# Fitting an antibody to the strands and helices of a recombinase

The site on this target, a recombinase family protein from Eubacteriales, posed a mixed chemical problem. Strands, helices and loops put polar, greasy and charged groups close together, and a binder had to cover them without leaving buried polar atoms unpaired.

Target sequence: MEQRRGAWIYCAIDAPDDTHDTLKEQFKQLIDYADQMELEVVGSSSDVGAKPLWERNGFRQFVNQVQKGSVKVLLIMNRNCLSRSSMQLARVQILQESHGVRVYSPMEGEIGFSH

Starting antibody Fv: VH: QVQLVQSGAEVKKPGSSVKVSCKASGGSLYNDIVSWVRQAPGQGLEWMGWIIQFYGFTNYAQKFQGRVIITADESSNTAYMELNSLKSEDTAVYYCAKTNSNDDGGSFFPLANAFGIWGQGTMVTVSS VL: DIVLTQTPLSLPVSLGDQASISCRSSQSRGPEYVMVRLHWYLQKPGQSPKLLIYKASNRFSGVPDRFSGSGSGTDFTLKISRVEAEDLGVYFCSQVRTTPPSTFGAGTKLELK

Backbone model:
């Protein structure tokens, strides 16, 4: 417990807007999860709609923080917050490997994208 | 440039409550992190809590859990701090402060950042 | 919980002196992580605190270059190369966190001898 890893909370829904406060509920659950995992939350970003990951402003903010070296953990509600596209998930795997980033979900545990 | 203007000084009796307002001009608080900090006379700064209005989420220092309520109202661009069950040791200047906004817009909340913009402070005196 | 220990608590100076203020974090040392969360503020008499240095070493907009911040691990220093009258007041270090909550050092009063 001497040091907490830096974590980023990423909230996302496929819907074009958040009429049911789903992003707020995701953030609440993920910040509680970060505390249980003894992570230090560096920041958070959110996206709505089903754009490809690298076109999403909130996801790009996460990538920028990884590239600055301050973030080693991504917290998401489940893998559907990212993408169902195998090509997009392969790009996430490359990000993980090149920067040592690990992805966790309170529903799924540690999430892997490789084979 | 964003400015934070707080409500005026208040004199309160022990056991009562106070609600201090913090109105922003020159930018919206909705996508910002707003913190509340107090300073008793002749003492240092004491962090009380923060709010992220976009997420409807508050976090409070353990010392103030159960007595402090931090809220915000998007339509008036105003954050609020309510402190209940006032005691004489709650006599202090109460400040609101915010992180610097990202000019790029969007839902981006850098939680490690410094407080670049402060309100003028609100003196709350608790005396019988 | 994080404790920030500032030394000295009072620093009497003459104008033109060099000044140095220390802040030690009880947070464990090591990674750059503590540095990105450590900030310095100046509170002049009768005024709100103002940000001077963010992330240990970066001067905030409008802060004169006579102010510098440095540090590693858990030990951080604010230096003023030549004290001017407008620099008098109380200096606070701060470490920002989400859990446990953010904290401030007790302050260092920079005052004339």
């Amino acid at each position: 417990m001497e040091q907490r890893r830096g974590a980023w909370i990423y909230c996302a829904i496929d819907a074009p807007d958040d009429t049911h406060d789903t992003l707020k509920e995701q953030f609440k659950q993920l910040i509680d999860y970060a505390d249980q995992m003894e992570l230090e939350v560096v920041g958070s970003s959110s996206d709505v709609g089903a754009k490809p990951l690298w076109e999403r402003n909130g996801f790009r903010q996460f990538v920028n923080q990884v590239q600055k070296g301050s973030v080693k953990v991504l917290l998401i509600m489940n893998r559907n917050c990212l993408s169902r596209s195998s090509m997009q998930l392969a790009r996430v795997q490359i990000l993980q490997e090149s920067h040592g980033v690990r992805v966790y979900s309170p529903m799924e545990g540690e999430i892997g994208f490789s084979h | 440039q964003v400015q934070l203007v707080q409500s005026g000084a208040e004199v309160k009796k022990p056991g009562s409550s106070v609600k201090v307002s913090c109105k922003a001009s020159g930018g919206s608080l909705y996508n910002d992190i707003v913190s509340w900090v107090r300073q008793a006379p002749g003492q240092g700064l004491e962090w009380m809590g923060w709010i992220i209005q976009f997420y409807g989420f508050t976090n409070y220092a353990q010392k103030f859990q159960g007595r402090v309520i931090i809220t915000a109202d998007e339509s008036s661009n105003t954050a609020y701090m309510e402190l209940n069950s006032l005691k004489s040791e709650d006599t202090a200047v109460y400040y609101c402060a915010k992180t610097n906004s990202n000019d790029d817009g969007g839902s981006f909340f850098p939680l490690a950042n410094a407080f670049g913009i402060w309100g003028q402070g609100t003196m709350v005196t608790v005396s019988s | 919980d994080i404790v920030l220990t500032q030394t000295p608590l009072s620093l009497p100076v003459s104008l033109g002196d060099q000044a140095s203020i220390s802040c030690r974090s009880s947070q464990s040392r090591g990674p750059e992580y503590v540095m990105v969360r450590l900030h310095w503020y100046l509170q002049k008499p009768g005024q709100s605190p103002k940000l001077l240095i963010y992330k240990a070493s970066n001067r905030f907009s409008g802060v004169p270059d006579r102010f510098s911040g440095s540090g590693s691990g858990t030990d951080f220093t604010l230096k003023i190369s030549r004290v001017e009258a407008e620099d008098l007041g109380v200096y606070f270090c701060s470490q920002v966190r989400t859990t446990p909550p953010s904290t401030f050092g007790a302050g260092t009063k920079l005052e004339l001898k």

All structures and binding effects here came from computational prediction, not from experiments. HC and LC mark the binder's heavy and light chains, and residues without either label are the target's. Numbering runs sequentially along each chain. Each mutant was built from, and compared with, the best design so far, called the reference.

## The strand edge and its surroundings

The first swap was LC M to E at position 35, where the methionine had no stable contact. The mutant was predicted to bind better and became the reference. The glutamate found no partner either, and although LC Y33 now rested against Q3, the contacts did not clearly explain the gain.

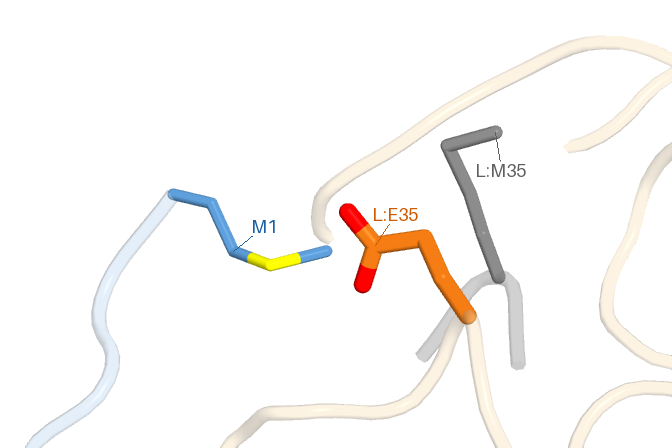
LC M to E at position 35 near M1, with the old side chain gray, the new one orange and the target blue. Dashes in these pictures mark polar contacts in a single prediction; the discussion ignores those that don't recur across predictions.

HC F to G at position 109 changed a residue whose backbone hydrogen-bonded to that of S44. Predicted affinity went sharply down. The glycine only grazed W8, the pose shifted, HC S107 lost its backbone bond to S46, and HC F108 left W8. Glycine probably made the loop too flexible to stay aligned with the strand.

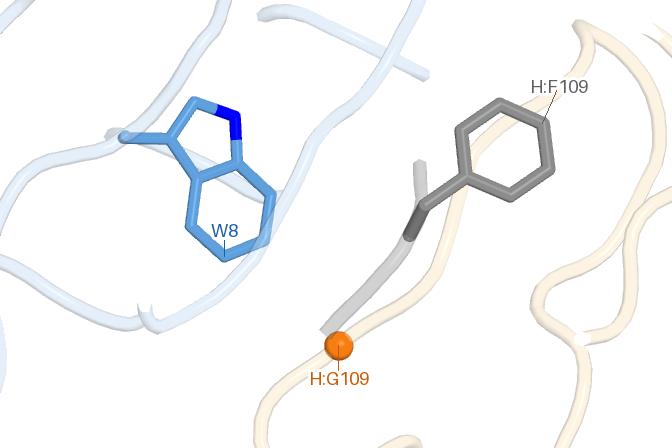
HC F to G at position 109 near W8, with the old binder laid onto the new pose.

The next mutant combined HC G to W at position 56, which had brushed K24, with HC F to M at position 109, the partner of S44. In a word, the prediction was worse, and by a lot. The tryptophan skimmed D21 and K24, the methionine skimmed V42 through S44, and the shifted pose lost hydrogen bonds to S44 and S46. Disturbed strand pairing was again plausible, though either swap could have caused it.

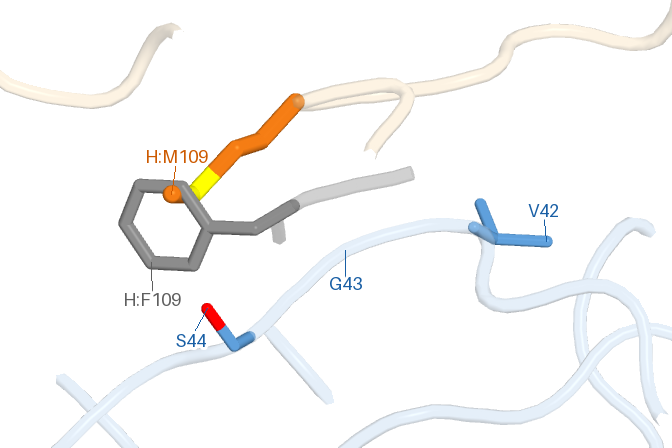
HC F to M at position 109 beside V42, G43 and S44, with the old binder laid onto the new pose.

LC Y to K at position 33 replaced a ring that lay along Q3 through G6 and hydrogen-bonded to the R4 backbone. For modelled binding, this was neither a gain nor a loss, and the reference stood. The lysine made no lasting contact, suggesting that the tyrosine's contacts were dispensable.

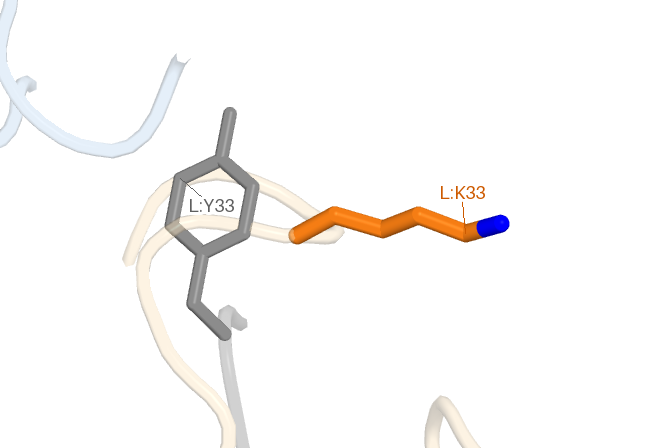
LC Y to K at position 33, with the old binder laid onto the new pose and no target residue close enough to draw.

HC F to K at position 108 altered a residue seated against W8 and Q61. With it in place, the binder was predicted to fall far short of the reference. The lysine kept Q61 but lost W8, and HC Y55 lost its hydrogen bond to S46. A flexible, charged chain was probably a poor substitute for ring packing.

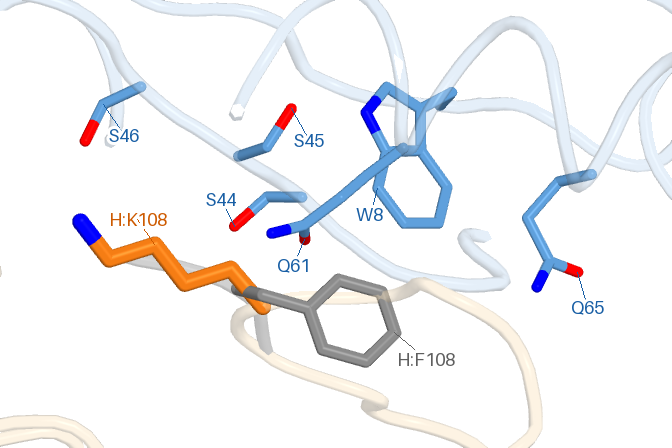
HC F to K at position 108 among W8, S44, S46, Q61 and Q65.

## The heavy-chain loops and the flanking helices

HC G to D at position 56 came with HC A to R at position 112. The glycine had brushed K24, while the alanine had packed against V42 and paired with its backbone. The mutant was predicted to bind better, and both swaps were carried forward. HC D56 formed a salt bridge with K28, and HC R112 kept the V42 packing without the backbone bond. Charge pairing was a plausible reason, but neither swap was tested alone.

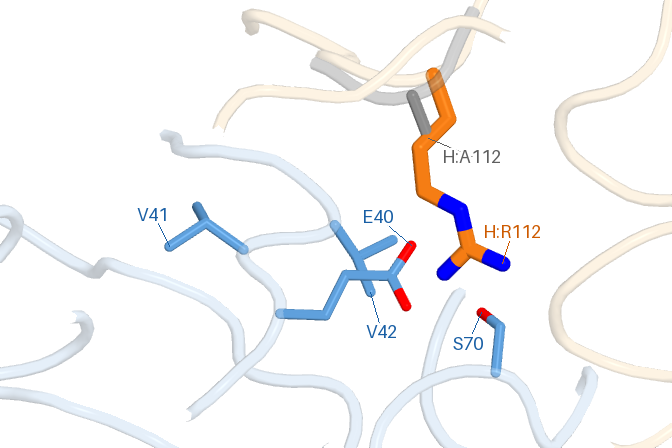
HC A to R at position 112 near E40, V41, V42 and S70.

HC G to Y at position 106, lightly touching N57, was paired with HC F to N at position 108, against W8 and Q61. Computed affinity went down. The tyrosine found no steady partner, and the asparagine hydrogen-bonded to Q61 but gave up W8. As with lysine, losing W8 may have mattered, although the tyrosine could have contributed.

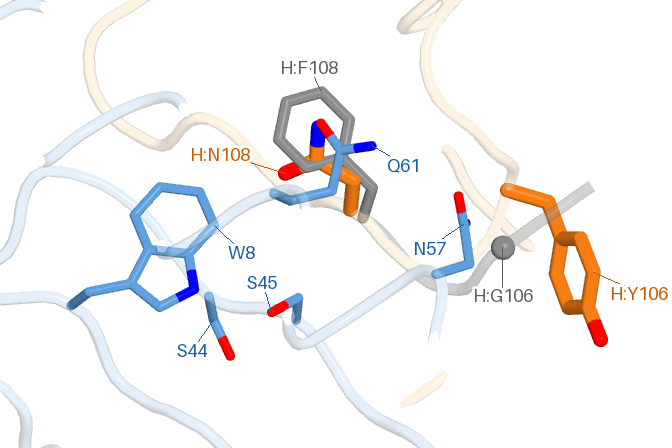
HC F to N at position 108 and G to Y at position 106, with W8, N57 and Q61.

HC F to Y at position 57 added a hydroxyl to a ring resting on F27 and I31. The prediction was best summed up as neutral, and the reference stayed. The tyrosine covered the same residues, which likely explained the tie, despite new contacts from HC I52 to F27 and HC D56 to K28.

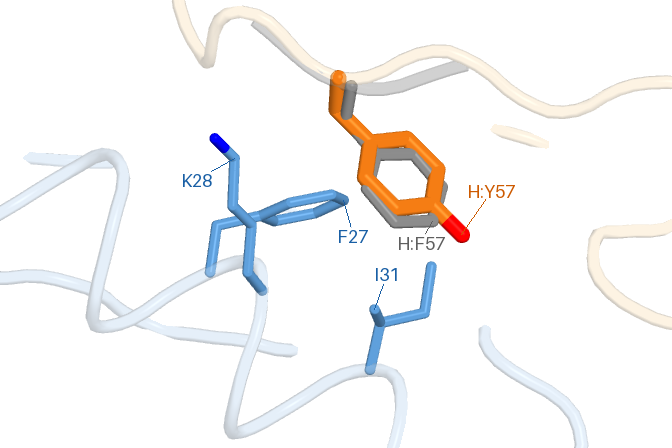
HC F to Y at position 57 beside F27, K28 and I31.

HC F to Y at position 109, the S44 partner, came with LC T to N at position 99, which had grazed R4 and D35. In predicted binding, this was a step backward. The S44 backbone bond survived and the asparagine hydrogen-bonded to D35, but HC F54 lost its packing against S46, as did HC Y55 against S44. That rearrangement may have outweighed the new contacts, with neither swap isolated as the cause.

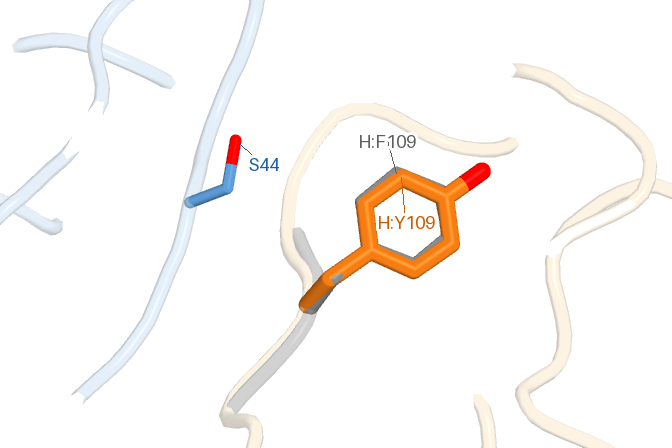
HC F to Y at position 109 beside S44.

HC F to R at position 54 replaced a ring lying against L23 and S46. With this swap, the binder was expected to underperform the reference badly. No reliable pose emerged, so poor tolerance of charge beside L23 was only an inference.

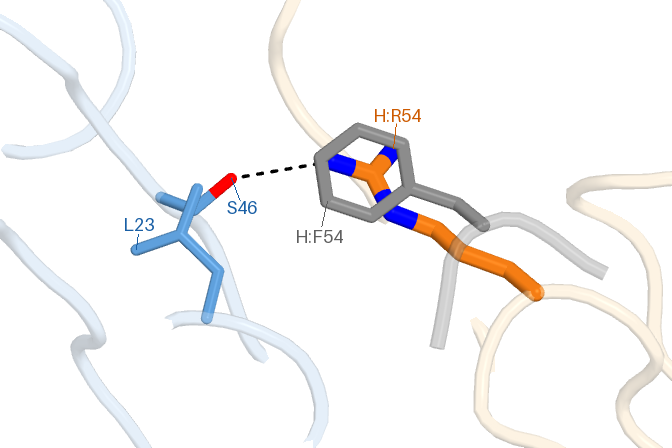
HC F to R at position 54 with L23 and S46.

HC G to A at position 105 changed a residue in glancing contact with N57. The mutant was predicted to bind no differently and was not kept. The alanine also just brushed N57, so its methyl apparently had little to do.

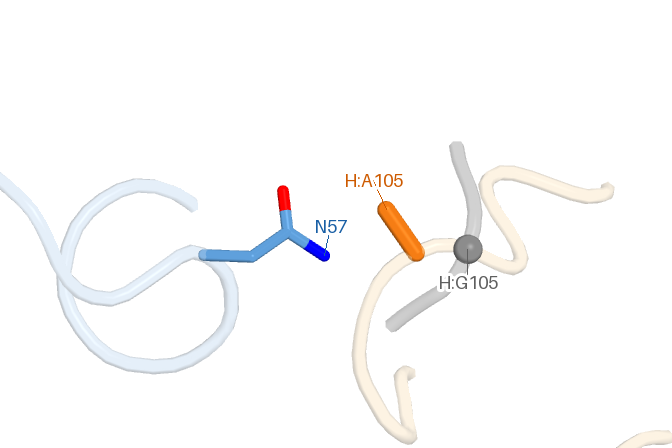
HC G to A at position 105 near N57.

HC I to R at position 52 accompanied HC Y to R at position 55. The isoleucine had skimmed F27, while the tyrosine had packed against C11, F27 and S44 and hydrogen-bonded to S44 and S46. Predicted affinity dropped steeply, and the binder could not be placed with confidence. Arginines probably suited this uncharged patch poorly, though their separate effects were unknown.

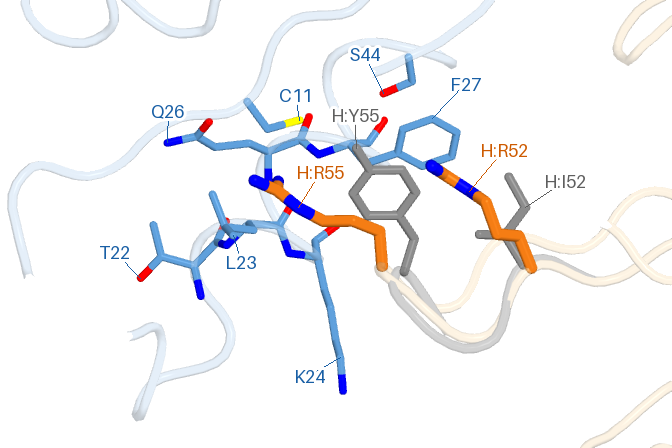
HC Y to R at position 55 and I to R at position 52, laid onto the earlier design's pose near C11, L23, F27 and S44.

## Around V41 and the rim

LC T to S at position 98 trimmed a residue that had only grazed V41. The one-word prediction was better, and this mutant became the reference. The serine packed against V41 and hydrogen-bonded to its backbone, perhaps because losing the methyl let the hydroxyl approach.

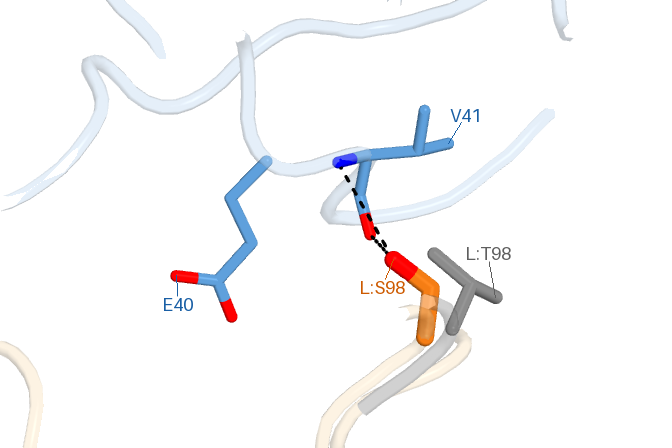
LC T to S at position 98 beside E40 and V41.

Another mutant combined HC F to Y at position 57, HC P to D at position 110, HC L to F at position 111 and LC G to S at position 30. HC F57 had rested on F27 and I31, and the leucine had packed against V41 and G43 while pairing with the V42 backbone. The proline had brushed V42 and G43, and the glycine Q3. In modelled binding, the set improved on the reference and was kept whole.

HC F111 retained the leucine's contacts and added packing against F27 and V42, while HC Y57 and HC D110 touched what their predecessors had. LC S30 gained a backbone hydrogen bond to Q3, HC D56 gained one to K28, and HC R112 bonded to Q65. The larger ring bridging strand and helix may have helped, but no single swap could be credited.

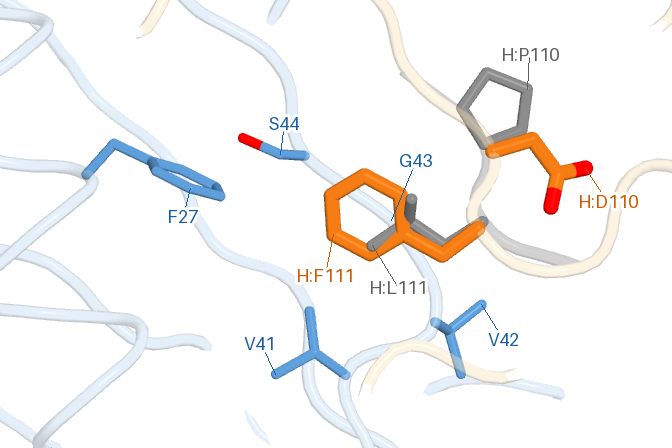
HC L to F at position 111 and P to D at position 110, with F27 and V41 through S44.

HC Q to E at position 53 changed a residue at the fringe of K24. With it in place, the binder was predicted to match the reference, which stayed. The glutamate formed no salt bridge, probably because it remained too loosely engaged with K24.

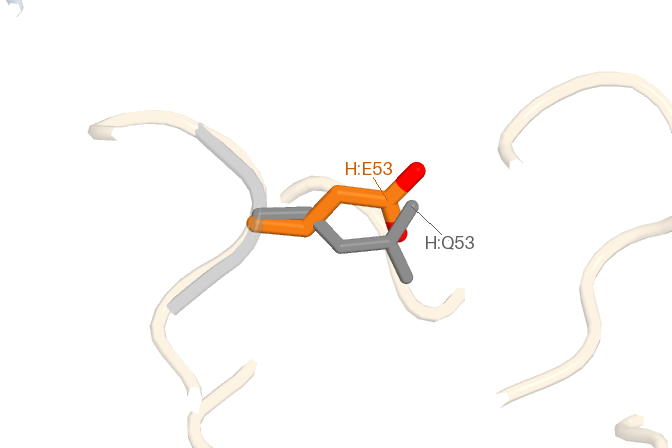
HC Q to E at position 53, with no target residue close enough to draw.

## The whole interface

The best design was the mutant that introduced HC F111, and it was predicted to bind far better than the start. It also carried HC D56, HC Y57, HC D110, HC R112, LC S30, LC E35 and LC S98.

Its sequence: VH: QVQLVQSGAEVKKPGSSVKVSCKASGGSLYNDIVSWVRQAPGQGLEWMGWIIQFYDYTNYAQKFQGRVIITADESSNTAYMELNSLKSEDTAVYYCAKTNSNDDGGSFFDFRNAFGIWGQGTMVTVSS VL: DIVLTQTPLSLPVSLGDQASISCRSSQSRSPEYVEVRLHWYLQKPGQSPKLLIYKASNRFSGVPDRFSGSGSGTDFTLKISRVEAEDLGVYFCSQVRSTPPSTFGAGTKLELK

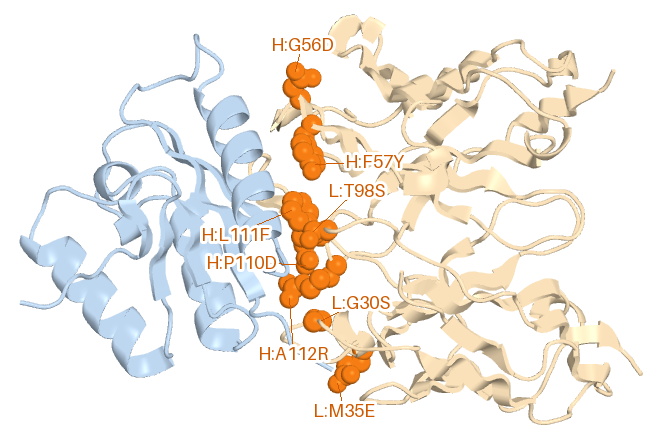
The whole complex, with the target pale blue, the binder pale orange and side chains changed from the start as orange spheres.

The predictions favored a binder that paired with the target strand, using the backbones of HC 107, 109 and 111 against S46, S44 and V42. Around that seam they favored rings: phenylalanine at HC 54 against L23, at HC 108 against W8 and at HC 109, tyrosine at HC 55, and either ring at HC 57 over F27 and I31. Serine suited LC 98 beside V41, and LC R37 and LC R97 supplied salt bridges to E40. Phenylalanine at HC 111 and an acid at HC 56 facing K28 were favored only as parts of combinations. The changes to avoid were glycine at HC 109 and charged or small polar replacements for the rings at HC 54, 55 and 108.